Designing an antibody Fv against Group-specific protein

The target, Group-specific protein or possibly one domain of it, has this sequence: MQTKEMRLRRIQHLAYEIMDEMNLKKEPRQFDTLRLVIDNLSRAIGDLSDPLGDYSLDYIEEKVGNAHYLLFKSEKKIPFHS

The starting Fv has these heavy and light chains: VH: QVQLQESGPGLVKPSETLSLTCTVSGFSVNDGAKHWVRQAPGKGLEWLGVIWVNGITQYNTPFTSRLTISVDTSKNQFSLKLSSVTAADTAVYYCARTEGIIIEHWGQGTLVTVSS VL: EIVLTQSPDFQSVTPKEKVTITCRASQSIENYLHWYQQKPDQSPKLLIKHASTLESGIPSRFSGSGSGTDFTLTINSLEAEDAATYYCQQNFVTPYTFGQGTKLEIK

The predicted pose of the binder on its target:
Amino acid sequence: MQTKEMRLRRIQHLAYEIMDEMNLKKEPRQFDTLRLVIDNLSRAIGDLSDPLGDYSLDYIEEKVGNAHYLLFKSEKKIPFHS
Amino acid sequence: QVQLQESGPGLVKPSETLSLTCTVSGFSVNDGAKHWVRQAPGKGLEWLGVIWVNGITQYNTPFTSRLTISVDTSKNQFSLKLSSVTAADTAVYYCARTEGIIIEHWGQGTLVTVSS
Amino acid sequence: EIVLTQSPDFQSVTPKEKVTITCRASQSIENYLHWYQQKPDQSPKLLIKHASTLESGIPSRFSGSGSGTDFTLTINSLEAEDAATYYCQQNFVTPYTFGQGTKLEIK
Repeated sequence: MQTKEMRLRRIQHLAYEIMDEMNLKKEPRQFDTLRLVIDNLSRAIGDLSDPLGDYSLDYIEEKVGNAHYLLFKSEKKIPFHS
Repeated sequence: QVQLQESGPGLVKPSETLSLTCTVSGFSVNDGAKHWVRQAPGKGLEWLGVIWVNGITQYNTPFTSRLTISVDTSKNQFSLKLSSVTAADTAVYYCARTEGIIIEHWGQGTLVTVSS
Repeated sequence: EIVLTQSPDFQSVTPKEKVTITCRASQSIENYLHWYQQKPDQSPKLLIKHASTLESGIPSRFSGSGSGTDFTLTINSLEAEDAATYYCQQNFVTPYTFGQGTKLEIK
């Protein structure tokens, strides 16, 4: 069973892993990959910030999940959403 | 080579504060999320909490009021404080760090006994 | 909190035989399930990442499978040094949780 609290905790967890990965000292990432990460996170923030409160946890989970996958895909082995 | 080493008193009195330090070598303490895990004698592993690179902490539910995890970047260390201990807190305490998103690097563990 | 339940708690096994250990999660954790081996008086050692990916330096007799809620660790031809306690662990969300452990002994 997943409650709204659990879904939000999952989104937060993914965001913290993205944050830590982006702060590691390592070789520069491909610009196109970073563009897609920023695009997905911006879409999630945009939806969450709807003035009428009409955001979708499904959409936010998808976008944060996409950003996470782009950074960790060799570990996760999960294909892109289509 | 990445190494983590726990240090601190092996004996702590009930009601006092258990305090441990993990010294990190081979990489910066700020590289990766830092965890504490414990194991009571003859029992399983119990995750205590994490401190993320930005300093945000998350603790396992039974410990939210008693546990503090902190980082000292200048000494390349992170630490654990567990207040108001009882005999139930007797355990081997491990510090650990993620590689990527998975806990991969563990200290050797240090036994802390809570006893009068 | 996500509860991981392992089976069996204990198993005594003849060398060269196949061993299967299961881990069941109380809700879907996708493939965010990892396996650790712990020998007496040692810290845990990562064996399997993301349900099925073998960690570097781990013998190929170890394998993992599953996703969602049901996961399996398999040792295809048990060796004497495989006597240990095995834990599954999830990092899908905090708090991270471990299974209760499965102790393997050699007959």

Binder residues carry the prefix H: or L: for the heavy or light chain, and target residues have no prefix. Numbering runs sequentially along each chain and follows no antibody scheme. All structures and effects come from computational prediction, and none is confirmed by experiment.

The site is mostly helical. At one end, the light chain meets M6, R9, R10 and H13 through its CDR-L1 and CDR-L3 loops. Further along, CDR-H2 covers Q12, H13, Y16, E17, M19 and D20, while CDR-H1 reaches L24 and CDR-H3 lies against E17 and F72. The surface thus runs from basic to acidic, with nonpolar side chains scattered along it. Each variant is built on the baseline, the best design so far, and compared with it.

We begin with H:I101→N, which is predicted to be neutral. In CDR-H3, the isoleucine rests against E17 and F72. Asparagine keeps both contacts and adds a hydrogen bond to E17. A new hydrogen bond need not be a net gain, because polar groups must give up water to form it, and that cost may cancel the benefit here. The starting design remains the baseline.

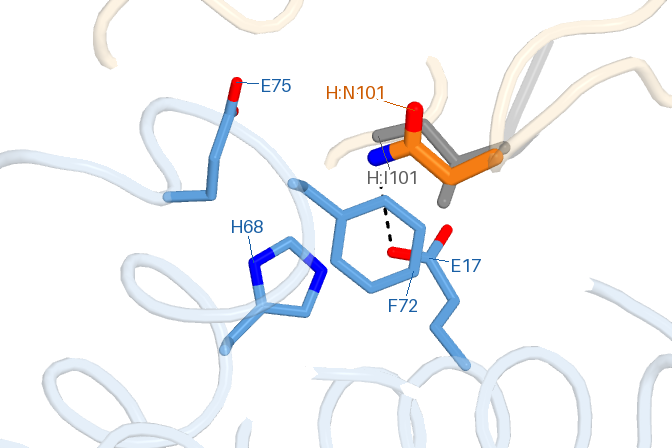
The swap H:I101→N, with the old side chain in gray, the new one in orange, and target residues E17, H68, F72 and E75 in blue. The close-ups each come from a single predicted structure, whose polar contacts are dashed; some don't hold up in repeat predictions, and the text doesn't count them.

With H:Q58→L, predicted binding is reduced. This CDR-H2 glutamine forms a hydrogen bond to Q12 and leans on Y16. Leucine is similar in size but lacks the amide, so loss of the bond to Q12 is a plausible cause. The variant cannot be placed reliably on the target, which leaves the leucine's contacts unknown. Glutamine stays.

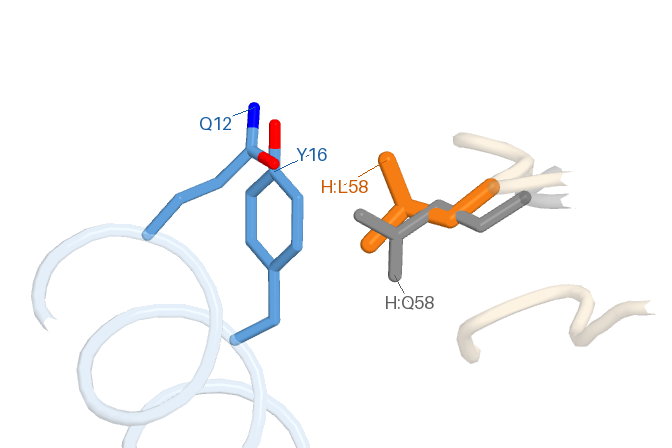
H:Q58→L beside target residues Q12 and Y16.

The pair H:G100→S/L:F92→G is predicted to weaken binding greatly. In the baseline, H:G100 of CDR-H3 only grazes F72 and E75, whereas L:F92 of CDR-L3 lies against R10 and hydrogen-bonds to it through its own backbone. The variant has no dependable bound arrangement. Removing the ring may uncover R10 and loosen the loop, or the serine may crowd CDR-H3, but the effects cannot be separated. Neither swap is kept.

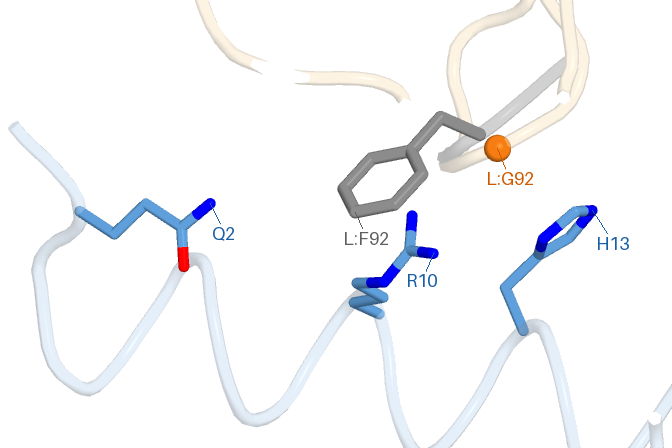
L:F92→G with target residues Q2, R10 and H13.

With H:N54→L/L:F92→D, the modelled interface deteriorates sharply. H:N54 in CDR-H2 normally touches M19, and L:F92 covers R10. Leucine beside methionine and aspartate beside arginine look complementary on paper, yet the position of the Fv becomes uncertain. The missing ring is a suspect shared with the previous variant, although the leucine may also contribute. The baseline stands.

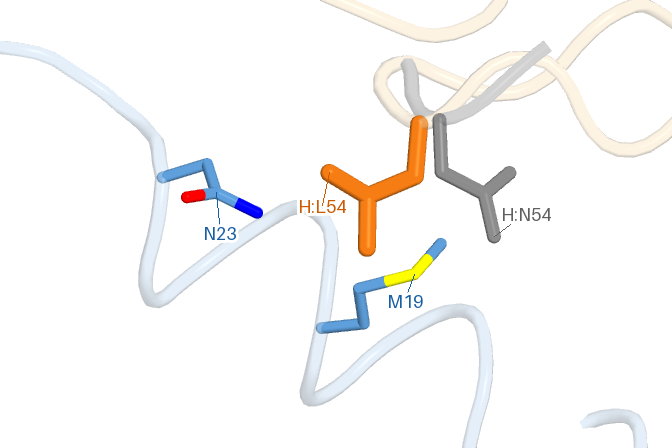
H:N54→L near target residues M19 and N23, with the variant laid onto the earlier design's pose.

The swap L:V93→Q is predicted to be strongly deleterious. Valine, in CDR-L3, fits against M6 and R9, while no trustworthy contacts can be assigned to glutamine. A short, branched hydrocarbon suits methionine and the aliphatic stem of arginine, and a longer, polar side chain probably fits that space poorly. Valine is retained.

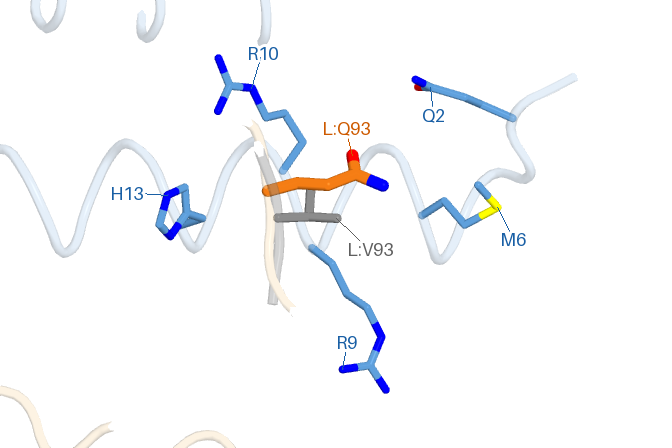
L:V93→Q among target residues including M6, R9 and R10.

After L:N31→W, predicted binding is essentially unchanged. This CDR-L1 asparagine only brushes I78, and tryptophan finds no lasting contact with the target. A large ring presumably offers little without a surface to settle on. The swap is not carried forward.

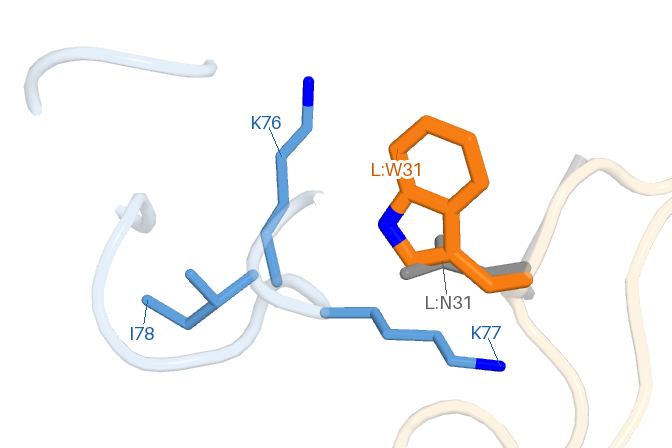
L:N31→W with target residues K76, K77 and I78.

H:W52→L is predicted to impair binding severely. The CDR-H2 tryptophan spreads across H13, Y16, E17, M19 and D20, bridging successive turns of the helix. With leucine, the model cannot settle on how the partners meet. The likely reason is that leucine, though hydrophobic, cannot replace the broad, flat indole at the center of the site. Tryptophan stays.

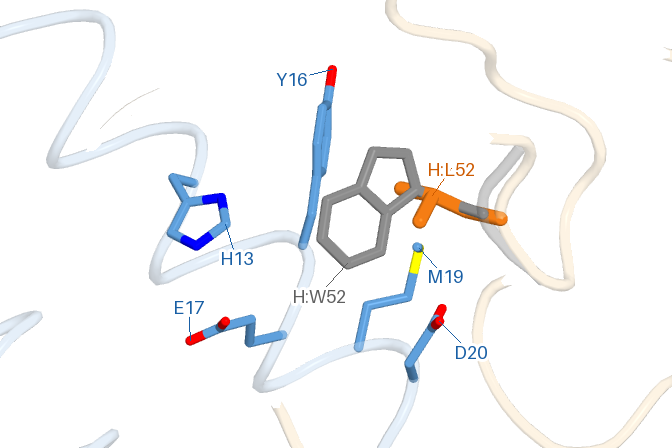
H:W52→L with target residues H13, Y16, E17, M19 and D20, the variant superimposed on the earlier design's pose.

L:N31→Q is predicted to be neutral. Like tryptophan at this position, glutamine gives up the faint touch on I78 and forms nothing stable in its place. That such different side chains behave alike suggests a tolerant position at the rim of the interface. The baseline keeps asparagine.

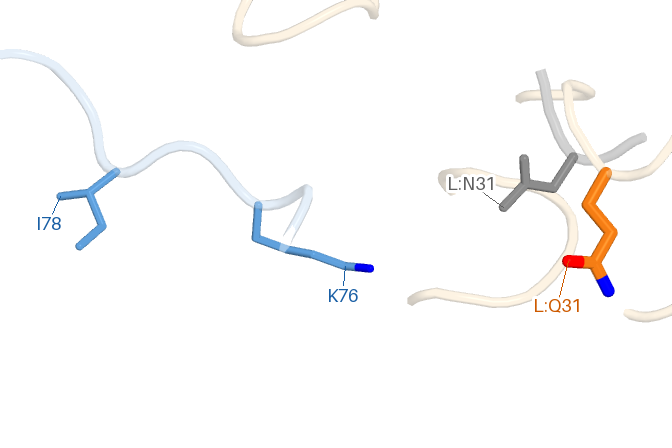
L:N31→Q with target residues K76 and I78.

With H:G32→Y, the modelled interface holds about level. The CDR-H1 glycine is just within reach of D20 and L24, and tyrosine makes fuller contact with L24. The contacts do not explain why this added packing brings no benefit. Glycine remains in the baseline.

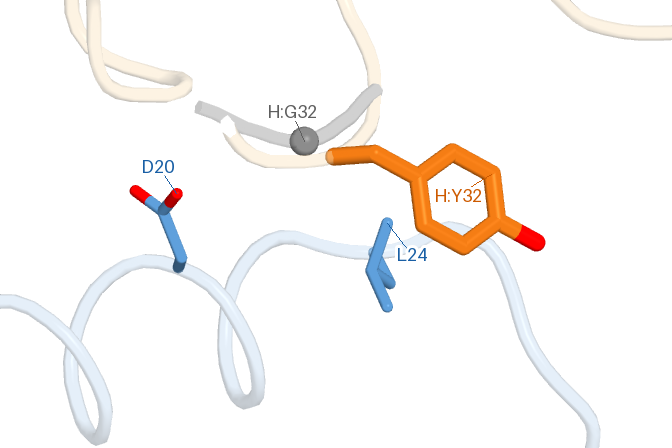
H:G32→Y beside target residues D20 and L24.

L:Q27→F is predicted to strengthen binding. Both side chains sit against M6 from CDR-L1, so the partner is the same and the chemistry differs. Methionine's flexible, polarizable thioether pairs well with aromatic rings, and phenylalanine probably gives it a better nonpolar surface than an amide does. This variant becomes the baseline.

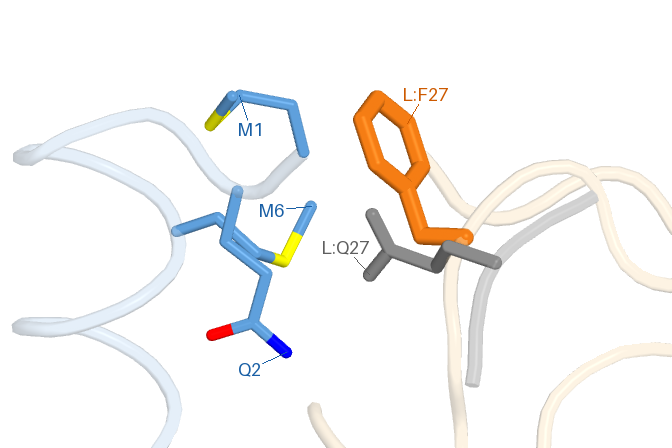
L:Q27→F with target residues M1, Q2 and M6.

For L:T53→F/L:Y96→N, predicted binding is reduced. L:T53 in CDR-L2 has no consistent target contact, and phenylalanine there only skims K76. Meanwhile L:Y96 in CDR-L3 rests on H13, which asparagine scarcely reaches. Loss of the aromatic contact with histidine seems the likelier cause, but neither swap is tested alone. Both are dropped.

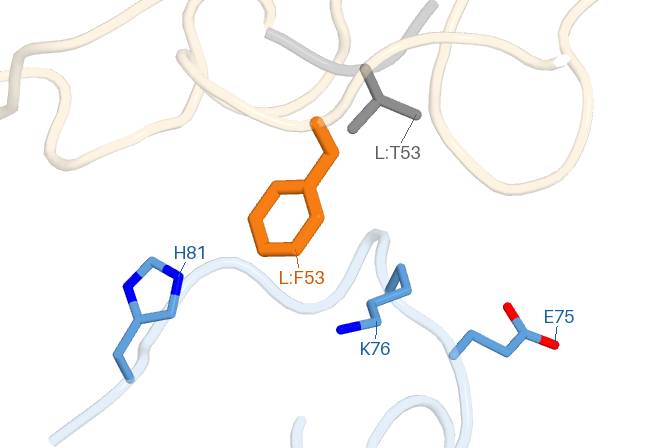
L:T53→F with target residues E75, K76 and H81.

L:F92→E is predicted to be highly deleterious. Phenylalanine's contact with R10 gives way to a complex too uncertain to interpret. This time the position is changed alone, so replacing L:F92 is enough to cause a large loss. Every variant lacking the ring fares similarly, whether it has glycine, aspartate or glutamate. We can infer that covering R10 matters more here than offering it an opposite charge. Phenylalanine is retained.

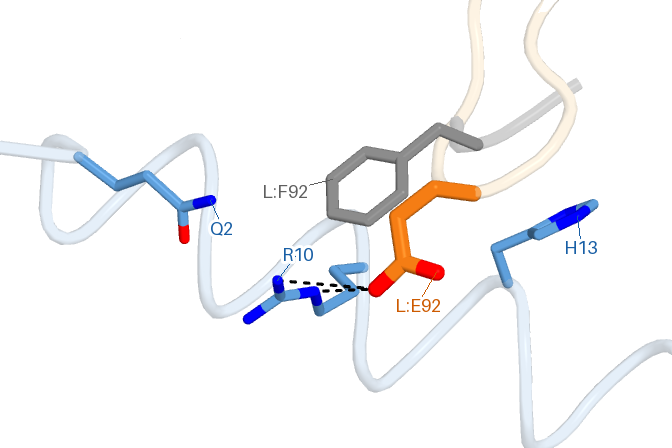
L:F92→E beside target residues Q2, R10 and H13.

L:T94→E leaves predicted binding about unchanged. The CDR-L3 threonine makes only glancing contact with R9 and H13, whereas glutamate presses against H13 and hydrogen-bonds to it. Elsewhere, however, H:W52 loses contact with H13, L:Y32 loses its hydrogen bond to R10, and L:V93 comes away from M6. The local gain appears to be offset by these losses, which is why a swap should be judged across the whole interface. Threonine stays.

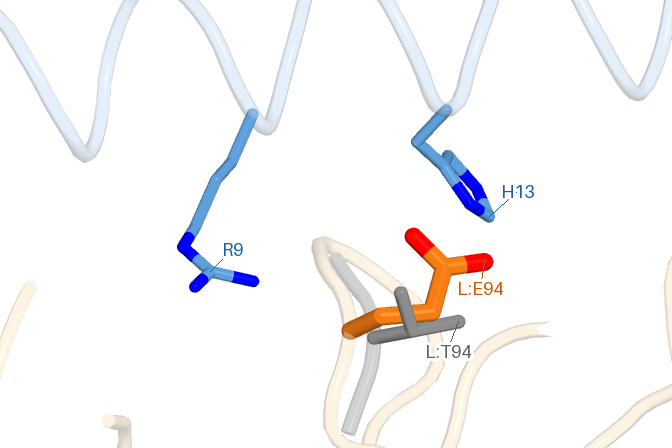
L:T94→E with target residues R9 and H13.

With H:V53→I/L:Y32→T, the modelled interface improves. In CDR-H2, isoleucine preserves valine's backbone hydrogen bond and contact with D20, and the longer side chain also reaches N23 and L24. In CDR-L1, tyrosine lies against R10 and hydrogen-bonds to it, while threonine hardly meets it. The wider packing of isoleucine is an attractive explanation, but the smaller threonine might also give R10 room to rearrange. The credit belongs to the pair, and both swaps enter the baseline.

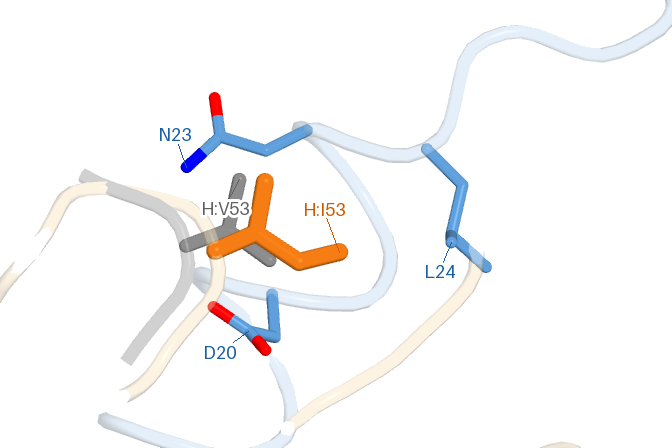
H:V53→I beside target residues D20, N23 and L24.

H:N54→S is predicted to be beneficial. Serine maintains asparagine's contact with M19, and its backbone now hydrogen-bonds to D20, alongside the bond from H:I53. The smaller side chain may let the CDR-H2 turn sit more snugly around the carboxylate. At the other end of the site, framework residue L:I2 gains contact with M6, perhaps through a small shift of the whole Fv. Serine is carried forward.

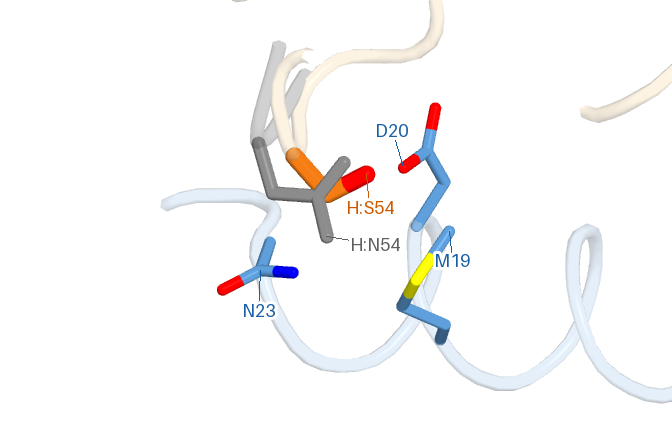
H:N54→S with target residues M19, D20 and N23.

The pair H:I101→H/L:H50→N is predicted to be neutral. Histidine in CDR-H3 keeps isoleucine's contacts with E17 and F72, and also touches and hydrogen-bonds to E21. In CDR-L2, L:H50 lies against E75 and hydrogen-bonds to that residue's backbone, but asparagine has no persistent contact. H:W52 also loses touch with M19. Gains and losses may balance, and the baseline is left as it is.

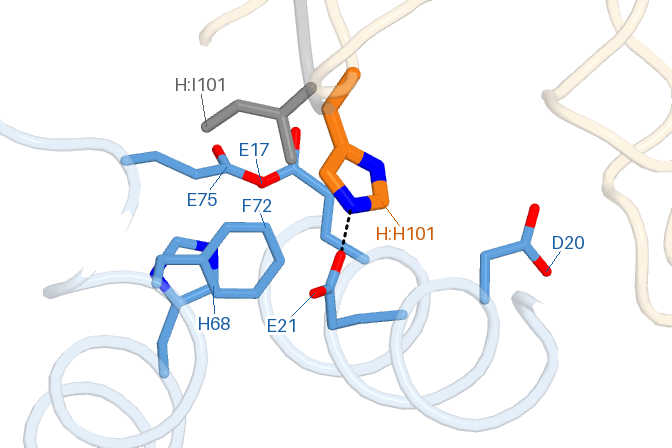
H:I101→H among target residues including E17, E21 and F72.

The best design overall carries H:V53→I/H:N54→S/L:Q27→F/L:Y32→T. Its predicted binding is greatly improved over the start, and its interface is modelled with confidence.

Its sequence is: VH: QVQLQESGPGLVKPSETLSLTCTVSGFSVNDGAKHWVRQAPGKGLEWLGVIWISGITQYNTPFTSRLTISVDTSKNQFSLKLSSVTAADTAVYYCARTEGIIIEHWGQGTLVTVSS VL: EIVLTQSPDFQSVTPKEKVTITCRASFSIENTLHWYQQKPDQSPKLLIKHASTLESGIPSRFSGSGSGTDFTLTINSLEAEDAATYYCQQNFVTPYTFGQGTKLEIK

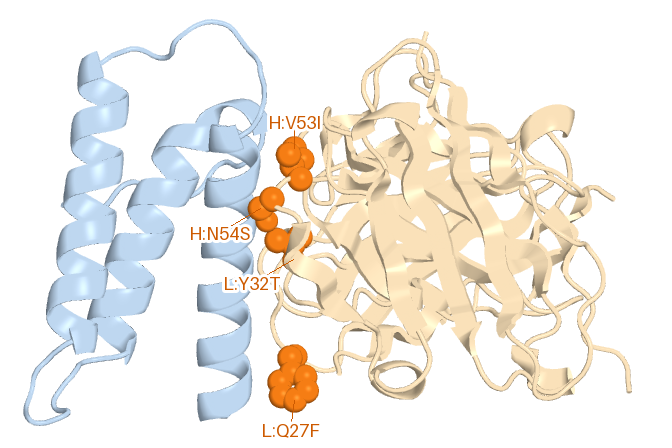
The whole final complex, with the target in pale blue, the binder in pale orange, and side chains that differ from the start as orange spheres.

What does this target want from a binder? On the heavy chain, the predictions favor a broad aromatic side chain at H:52, spanning the helix from H13 to D20. Next to it they favor a small serine at H:54, with isoleucine at H:53 reaching N23 and L24, and both backbones bonding to D20. H:I56 supplies a nonpolar surface for Y16 and M19, and glutamine at H:58 offers a polar partner for Q12.

On the light chain, the predictions favor phenylalanine at L:27 against M6, phenylalanine at L:92 against R10, and a compact valine at L:93 against M6, R9 and R10. H13 is met by the backbone of L:N91 and the ring of L:Y96. The final model also has a salt bridge from L:E30 to R10, a backbone hydrogen bond from L:S28 to Q2, and L:H50 against E75, though no variant isolates their value. Support for H:I53, L:T32 and L:Y96 comes only from paired swaps.

The predictions argue against leucine at H:52 or H:58, glutamine at L:93, and trading the ring at L:92 for an acid merely because an arginine is near. They are largely indifferent to the swaps tried at L:31, L:94, H:32 and H:101. Overall, they favor close aromatic and aliphatic packing along the helix, with hydrogen bonds added where they leave that packing intact.